User: Which surface of this bacterial antibiotic biosynthesis monooxygenase does the nanobody cover?

Target: MLTKAVFATLVAREGKEAEVEVFLRSAKTIIEGEPGTRTWYAVKINSREYGIFDTFDDEKGMQTHLHGRVAEALAAQAPELFSEDPIISTYDILANT

Starting nanobody: QVQLQESGGGLVQAGGSLRLSCAASGRTDDILFMGWFRQAPGKEREFVAAVSWSDGETYNADSVKGRFTISRDNAKNTVSLQMNSLKPEDTAVYYCAAITKDISYSPLWDYWGQGTQVTVSS

Predicted starting complex, target first:
Amino acid sequence: MLTKAVFATLVAREGKEAEVEVFLRSAKTIIEGEPGTRTWYAVKINSREYGIFDTFDDEKGMQTHLHGRVAEALAAQAPELFSEDPIISTYDILANT
Amino acid sequence: QVQLQESGGGLVQAGGSLRLSCAASGRTDDILFMGWFRQAPGKEREFVAAVSWSDGETYNADSVKGRFTISRDNAKNTVSLQMNSLKPEDTAVYYCAAITKDISYSPLWDYWGQGTQVTVSS
């Protein structure tokens, strides 16, 4: 049963859009090796804005992901790729299908 | 533990074409993406193009869209960059790079070649 979610908002620097998309596509493959992350969606909101929505069974799975390889790579890449610090928020899931 | 070797650089007149190749060896099963960066004298290294190793989806910097085409050959573990309509501004050292599943967590592009010079004369 999914109980926890994370949503991250990313704003690409002008000219970095392709690299942000490569980063997000590479992260999918890495997340597939992370069983505590139940669902993971990377979305393009507009020409420069992207989002990541993730779901977890519990707090432990969420915290493992937030301290995992993709989260570390995101933080390390942020100064070069994004014009604003990524906004990362956590949520309790009230309902899902 | 992936090694990358570029080839195909050289001198070409503006408006001309070149094809770069990059061969990967070592633990190539771990490759997720291969791509190209370039660095002109006195400038920062910039992204040119990348291709996903699993599905072949390609990504190009705006500065080369419509002129450069990246392609892959998974059987030979190579990536190529077809560069058409070359401009003097494309003069740079071109580097092959790879993203892998390797445990080295940062930077994203884990492995780099030595570079190959492309010079576009007017």

Reply: It covers a mostly helical face. With each chain numbered sequentially, binder Phe33 lies against target Val22, Arg25 and Ser26, while binder Asp55 and Tyr59 make a salt bridge and a hydrogen bond, respectively, to Arg25. The CDR3 loop reaches target Phe23, Arg69 and Gln77. All structures and binding effects here are computed, not measured.

User: The first step is A50E in CDR2. What happens?

Reply: Binder Ala50 only grazes target Val22. With glutamate, predicted affinity falls sharply, and no reliable pose emerges. A larger, charged side chain probably fits poorly beside that hydrophobic residue.

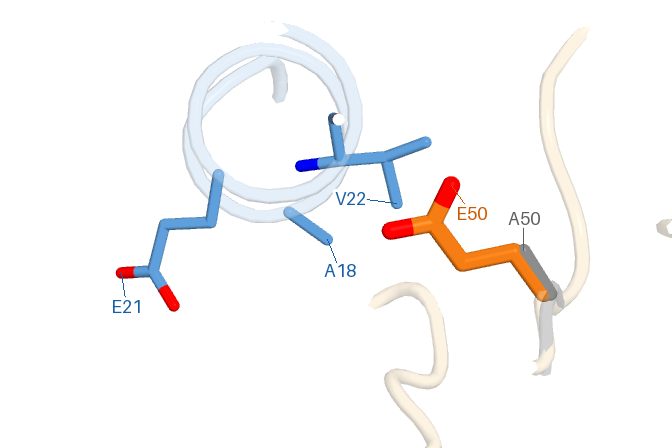
A50E, laid onto the earlier pose near target Ala18, Glu21 and Val22, with the old side chain gray, the new one orange and target residues blue. Only one of the repeated predictions is pictured each time, with dashes for its possible hydrogen bonds; the description keeps to bonds found in a majority of the models.

User: What about S106L in CDR3?

Reply: Binder Ser106 has no lasting contact with the target. Predicted affinity holds about level. Leucine merely brushes target Arg69 and Ala73, probably burying too little surface to matter, and a backbone hydrogen bond to Arg69 passes from binder Lys101 to Ser104.

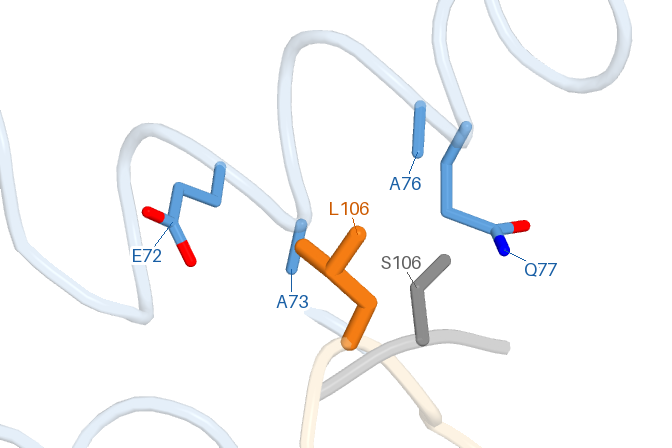
S106L with target Glu72, Ala73, Ala76 and Gln77.

User: And D102N with Y105W, both in CDR3?

Reply: The backbone of binder Asp102 hydrogen-bonds to target Arg69, and binder Tyr105 skims target Glu72. The pair leaves predicted affinity essentially unchanged. Trp105 packs against target Phe23, Ser26, Ala27, Ile30 and Ala73, and its backbone bonds to Gln77. However, binder residues 101 and 102 lose their bonds to Arg69, and binder Ile99 leaves Ser26, so gains and losses may cancel.

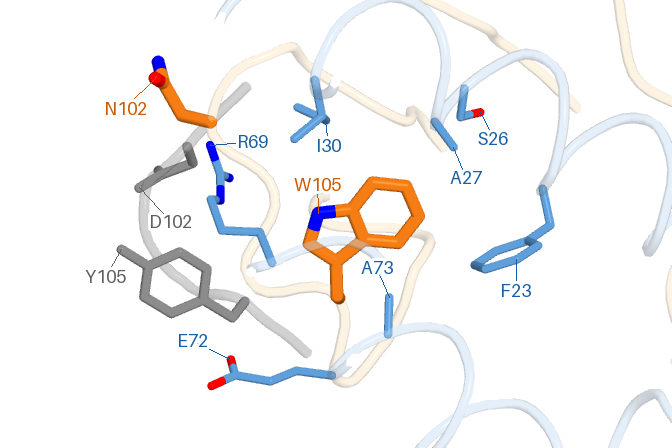
Y105W and D102N with target Phe23, Ser26, Ala27, Ile30, Arg69, Glu72 and Ala73.

User: How does F33Y in CDR1 fare alongside S106N?

Reply: Binder Phe33 rests on target Val22, Arg25 and Ser26, while binder Ser106 makes no steady contact. This variant is expected to be a weaker binder. Tyrosine keeps the same partners, and Asn106 grazes target Ala76 and Gln77. Binder Asp55 loses its salt bridge to Arg25, and binder Lys101 its bond to Arg69. Those losses may explain the drop, though neither substitution can be singled out.

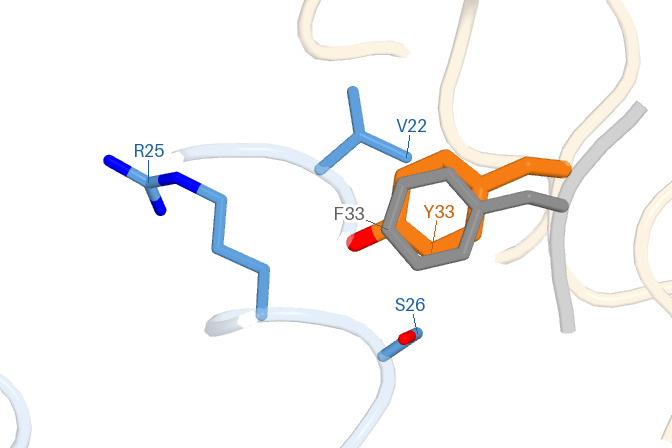
F33Y with target Val22, Arg25 and Ser26.

User: What comes of M34V in CDR1 plus Y105S?

Reply: Binder Met34 has no regular target partner, and binder Tyr105 hardly reaches target Glu72. The modelled interface is about as good as before. Val34 also stays out of contact, Ser105 brushes target Gln77, and binder Leu32 replaces Ile99 against target Ser26. Neither old side chain seems to contribute much in this design.

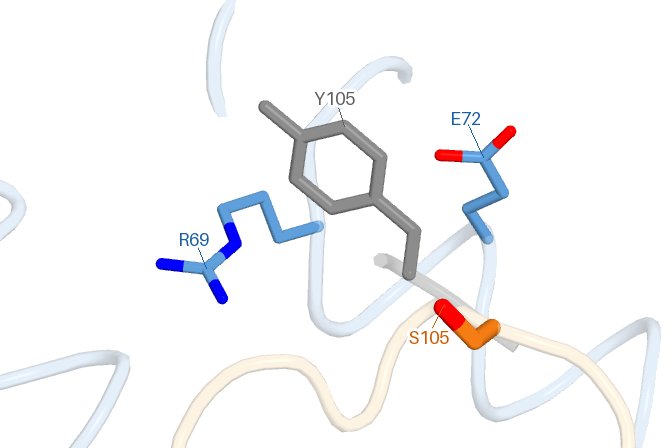
Y105S with target Arg69 and Glu72.

User: Suppose CDR2 takes S52W.

Reply: Binder Ser52 makes glancing contact with target Arg25. Predicted affinity decreases. Tryptophan packs on Arg25, binder Glu57 gains a salt bridge to it, and binder Pro107 meets target Phe23 and Ser26. But binder Leu108 leaves Phe23, and binder Lys101 loses its bond to target Arg69. The bulky ring may shift the binder, although the contacts alone do not explain the net loss.

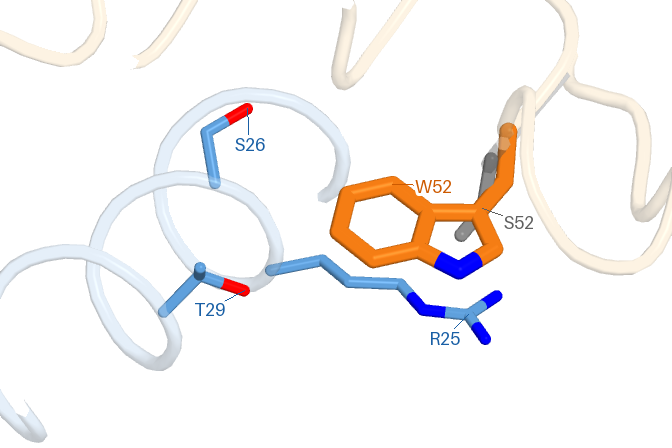
S52W with target Arg25, Ser26 and Thr29.

User: What does A50L do?

Reply: Binder Ala50 still sits at the edge of target Val22. The variant is expected to be a much weaker binder, and its pose is uncertain. Since greasy leucine fares as badly as charged glutamate, lack of room is the likelier cause.

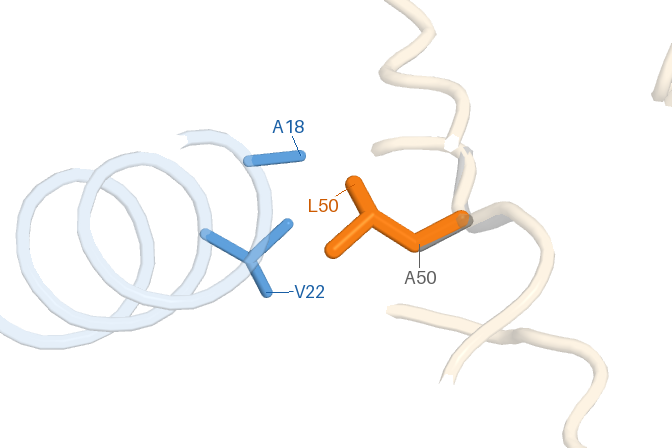
A50L, laid onto the earlier pose, with target Ala18 and Val22.

User: How about I103W in CDR3?

Reply: Binder Ile103 has no consistent contact with the target. Predicted affinity rises, making this the best design so far. Trp103 packs against target Phe23, Ser26, Ala27, Ile30, Arg69, Val70 and Ala73, hydrogen-bonds to Ser26, and bonds to Arg69 through its backbone. Binder Tyr105 also gains packing on Ala73 and a backbone bond to target Gln77.

The broad indole ring probably suits this largely hydrophobic patch between helices. Trp105 reaches much the same patch in the earlier variant, but there other CDR3 contacts are lost.

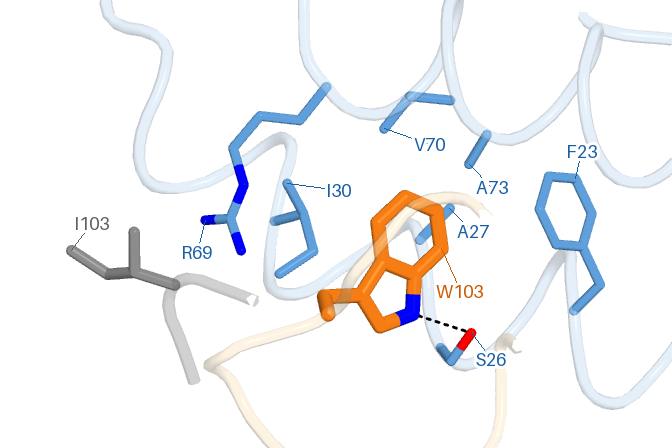
I103W, with the old binder laid onto the new pose, among target Phe23, Ser26, Ala27, Ile30, Arg69, Val70 and Ala73.

User: With Trp103 carried forward, what do Y105R and L108T in CDR3 do?

Reply: Binder Tyr105 now packs on target Glu72 and Ala73 and hydrogen-bonds to Glu72 and Gln77, while binder Leu108 lies on target Phe23. Predicted affinity barely moves. Arg105 finds no steady partner, and binder Trp103 loses its bond to target Ser26. Thr108 keeps Phe23, however, and new packing of binder Leu32 on Ser26 and binder Pro107 on Ala73 may compensate.

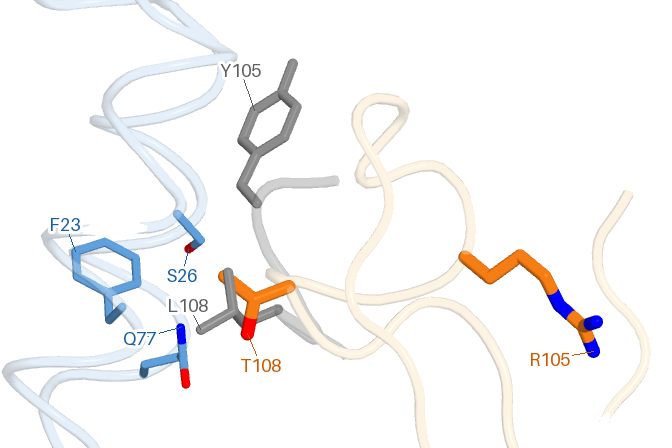
Y105R and L108T, with the old binder laid onto the new pose, near target Phe23, Ser26 and Gln77.

User: And L32I in CDR1 together with S106M?

Reply: Binder Leu32 packs on target Thr29, and binder Ser106 now grazes target Ala76 and Gln77. The modelled interface improves, and both substitutions join the best design so far. Ile32 adds target Ser26 while keeping Thr29, and Met106 settles against Ala76. Extra nonpolar packing plausibly helps, but the credit cannot be divided.

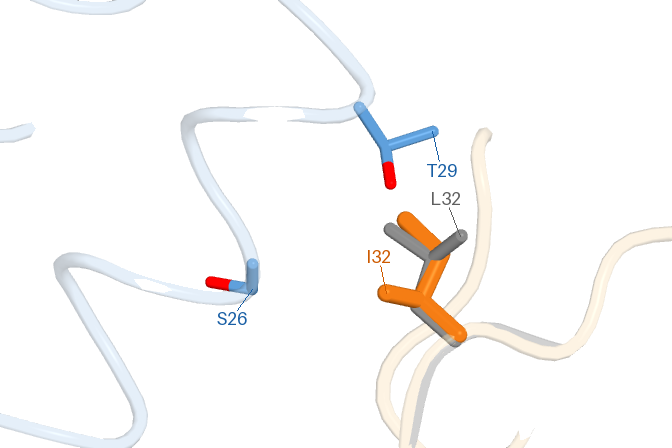
L32I with target Ser26 and Thr29.

User: What follows from D55E in CDR2 and W109L in CDR3?

Reply: Binder Asp55 forms the salt bridge with target Arg25, and binder Trp109 covers target Val22. Predicted affinity falls. Neither replacement holds a steady contact, and binder Tyr105 loses target Ala73 and Gln77. Glutamate keeps the charge but may place it badly, while leucine may be too small to reach Val22. Either could be responsible.

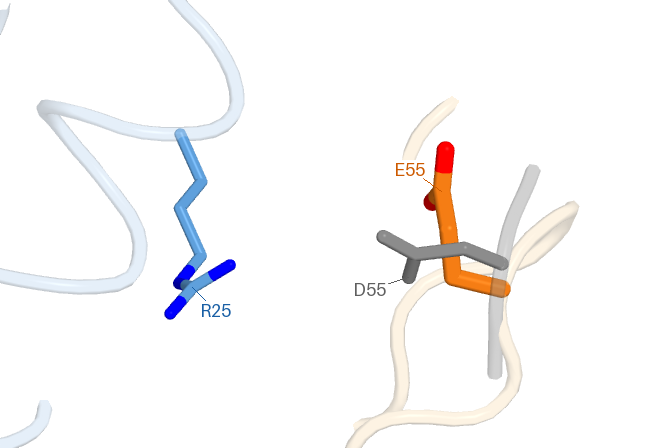
D55E with target Arg25.

User: What is the result of L108Y with D110N, both in CDR3?

Reply: Binder Leu108 rests on target Phe23, and binder Asp110 has no stable contact. This design is expected to be a stronger binder and becomes the best design so far. Tyr108 packs on target Val22, Phe23 and Gln77 and hydrogen-bonds to the backbone of target Glu19. Binder Pro107 gains target Ala73, though binder Phe47 leaves target Ala18 and binder Asp102 and Trp103 lose their backbone bonds to target Arg69.

A ring tipped with a hydroxyl seems well suited to this spot. Asn110 stays out of contact, but an effect from removing the charge cannot be excluded.

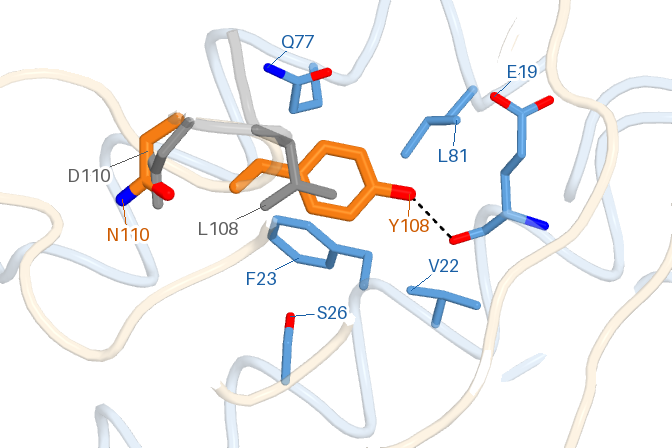
L108Y and D110N with target Glu19, Val22, Phe23, Ser26, Gln77 and Leu81.

User: How does that design respond to F33L plus I99M in CDR3?

Reply: Binder Phe33 spans target Val22, Arg25 and Ser26, and binder Ile99 also touches Ser26. The modelled interface deteriorates severely. Both new residues pack only on Ser26. Binder Tyr59, Trp103 and Trp109 lose target Glu21, Ser26 and Val22, respectively, although binder Phe47 gains target Ala18 and Val22. Removing the ring may unsettle its neighbours, but methionine could share the blame.

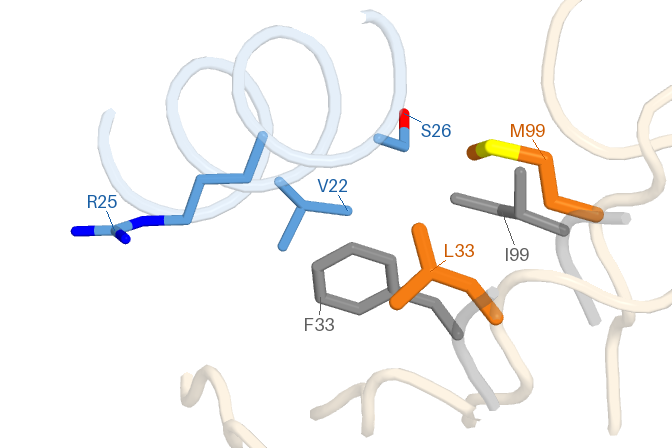
F33L and I99M with target Val22, Arg25 and Ser26.

User: What about F33I with Y108M?

Reply: Binder Phe33 has those same partners, and binder Tyr108 links target Glu19, Val22, Phe23 and Gln77. Predicted affinity decreases with this pair. Ile33 retains its predecessor's contacts, but Met108 keeps only Phe23. Binder Ser52 and Ser54 replace Tyr59 in hydrogen bonding to target Arg25, and binder Pro107 leaves target Ala73. Losing tyrosine's reach is a plausible cause, though isoleucine may also fit less well.

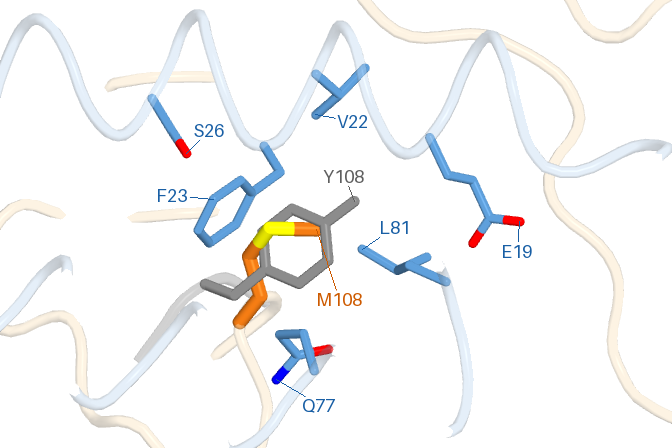
Y108M with target Glu19, Val22, Phe23, Ser26, Gln77 and Leu81.

User: And F33W alone?

Reply: Binder Phe33 again starts against target Val22, Arg25 and Ser26. Tryptophan is expected to make a weaker binder. It keeps those partners, while binder Ile32 loses target Thr29, binder Phe47 and Tyr59 gain target Ala18, and Tyr59 bonds to target Glu21. The contacts offer no clear explanation. Since every variant replacing Phe33 fares worse, the site may be closely matched to its shape.

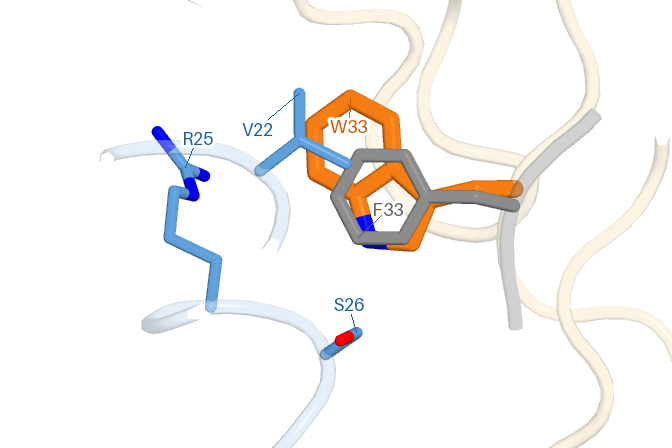
F33W with target Val22, Arg25 and Ser26.

User: What happens with D55R and Y108W?

Reply: Binder Asp55 pairs with target Arg25, while binder Tyr108 bonds to the backbone of target Glu19 and packs on Val22, Phe23 and Gln77. Predicted affinity falls. Arg55 puts a positive charge beside Arg25. Trp108 keeps Phe23 and Gln77 and bonds to target Ser26, but loses Glu19 and Val22, and binder Pro107 leaves target Ala73. Repulsion and the lost contacts may both contribute.

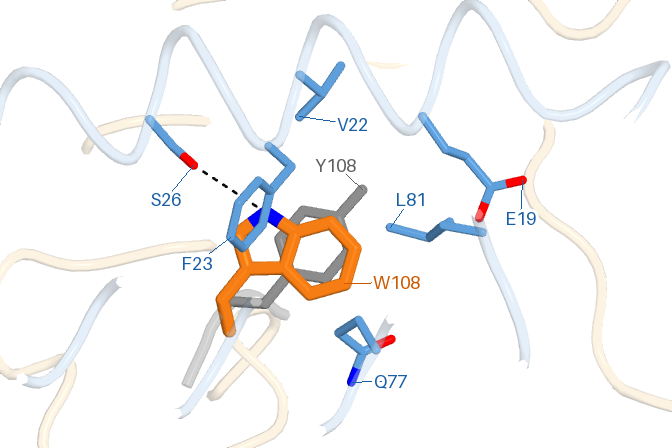
Y108W with target Glu19, Val22, Phe23, Ser26, Gln77 and Leu81.

User: Which design is best overall?

Reply: The one carrying L32I, I103W, S106M, L108Y and D110N. It is expected to be a much stronger binder than the starting nanobody, and its interface is predicted with confidence.

Final nanobody: QVQLQESGGGLVQAGGSLRLSCAASGRTDDIIFMGWFRQAPGKEREFVAAVSWSDGETYNADSVKGRFTISRDNAKNTVSLQMNSLKPEDTAVYYCAAITKDWSYMPYWNYWGQGTQVTVSS

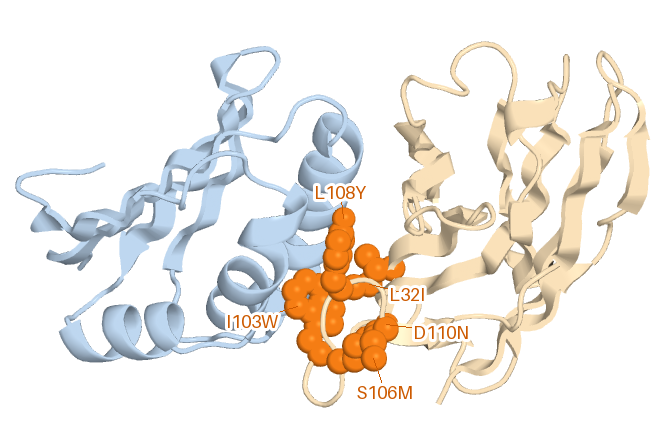
The whole final complex, with the target pale blue, the binder pale orange and side chains that differ from the start as orange spheres.

User: So what does this target want from a binder?

Reply: The predictions favor aromatic side chains fitted to its helical face. The clearest case is tryptophan at binder position 103, in the patch around target Phe23, Ala27, Ile30, Val70 and Ala73. They also favor phenylalanine at 33, over target Val22, Arg25 and Ser26.

Evidence from paired substitutions supports tyrosine at 108, reaching the backbone of target Glu19, tryptophan at 109 on Val22, and a short acidic side chain at 55 facing Arg25. Isoleucine at 32 and methionine at 106 are favored together, while position 105 appears tolerant.

The predictions argue against enlarging binder Ala50, putting a bulky ring at 52, replacing Phe33 or bringing positive charge near target Arg25.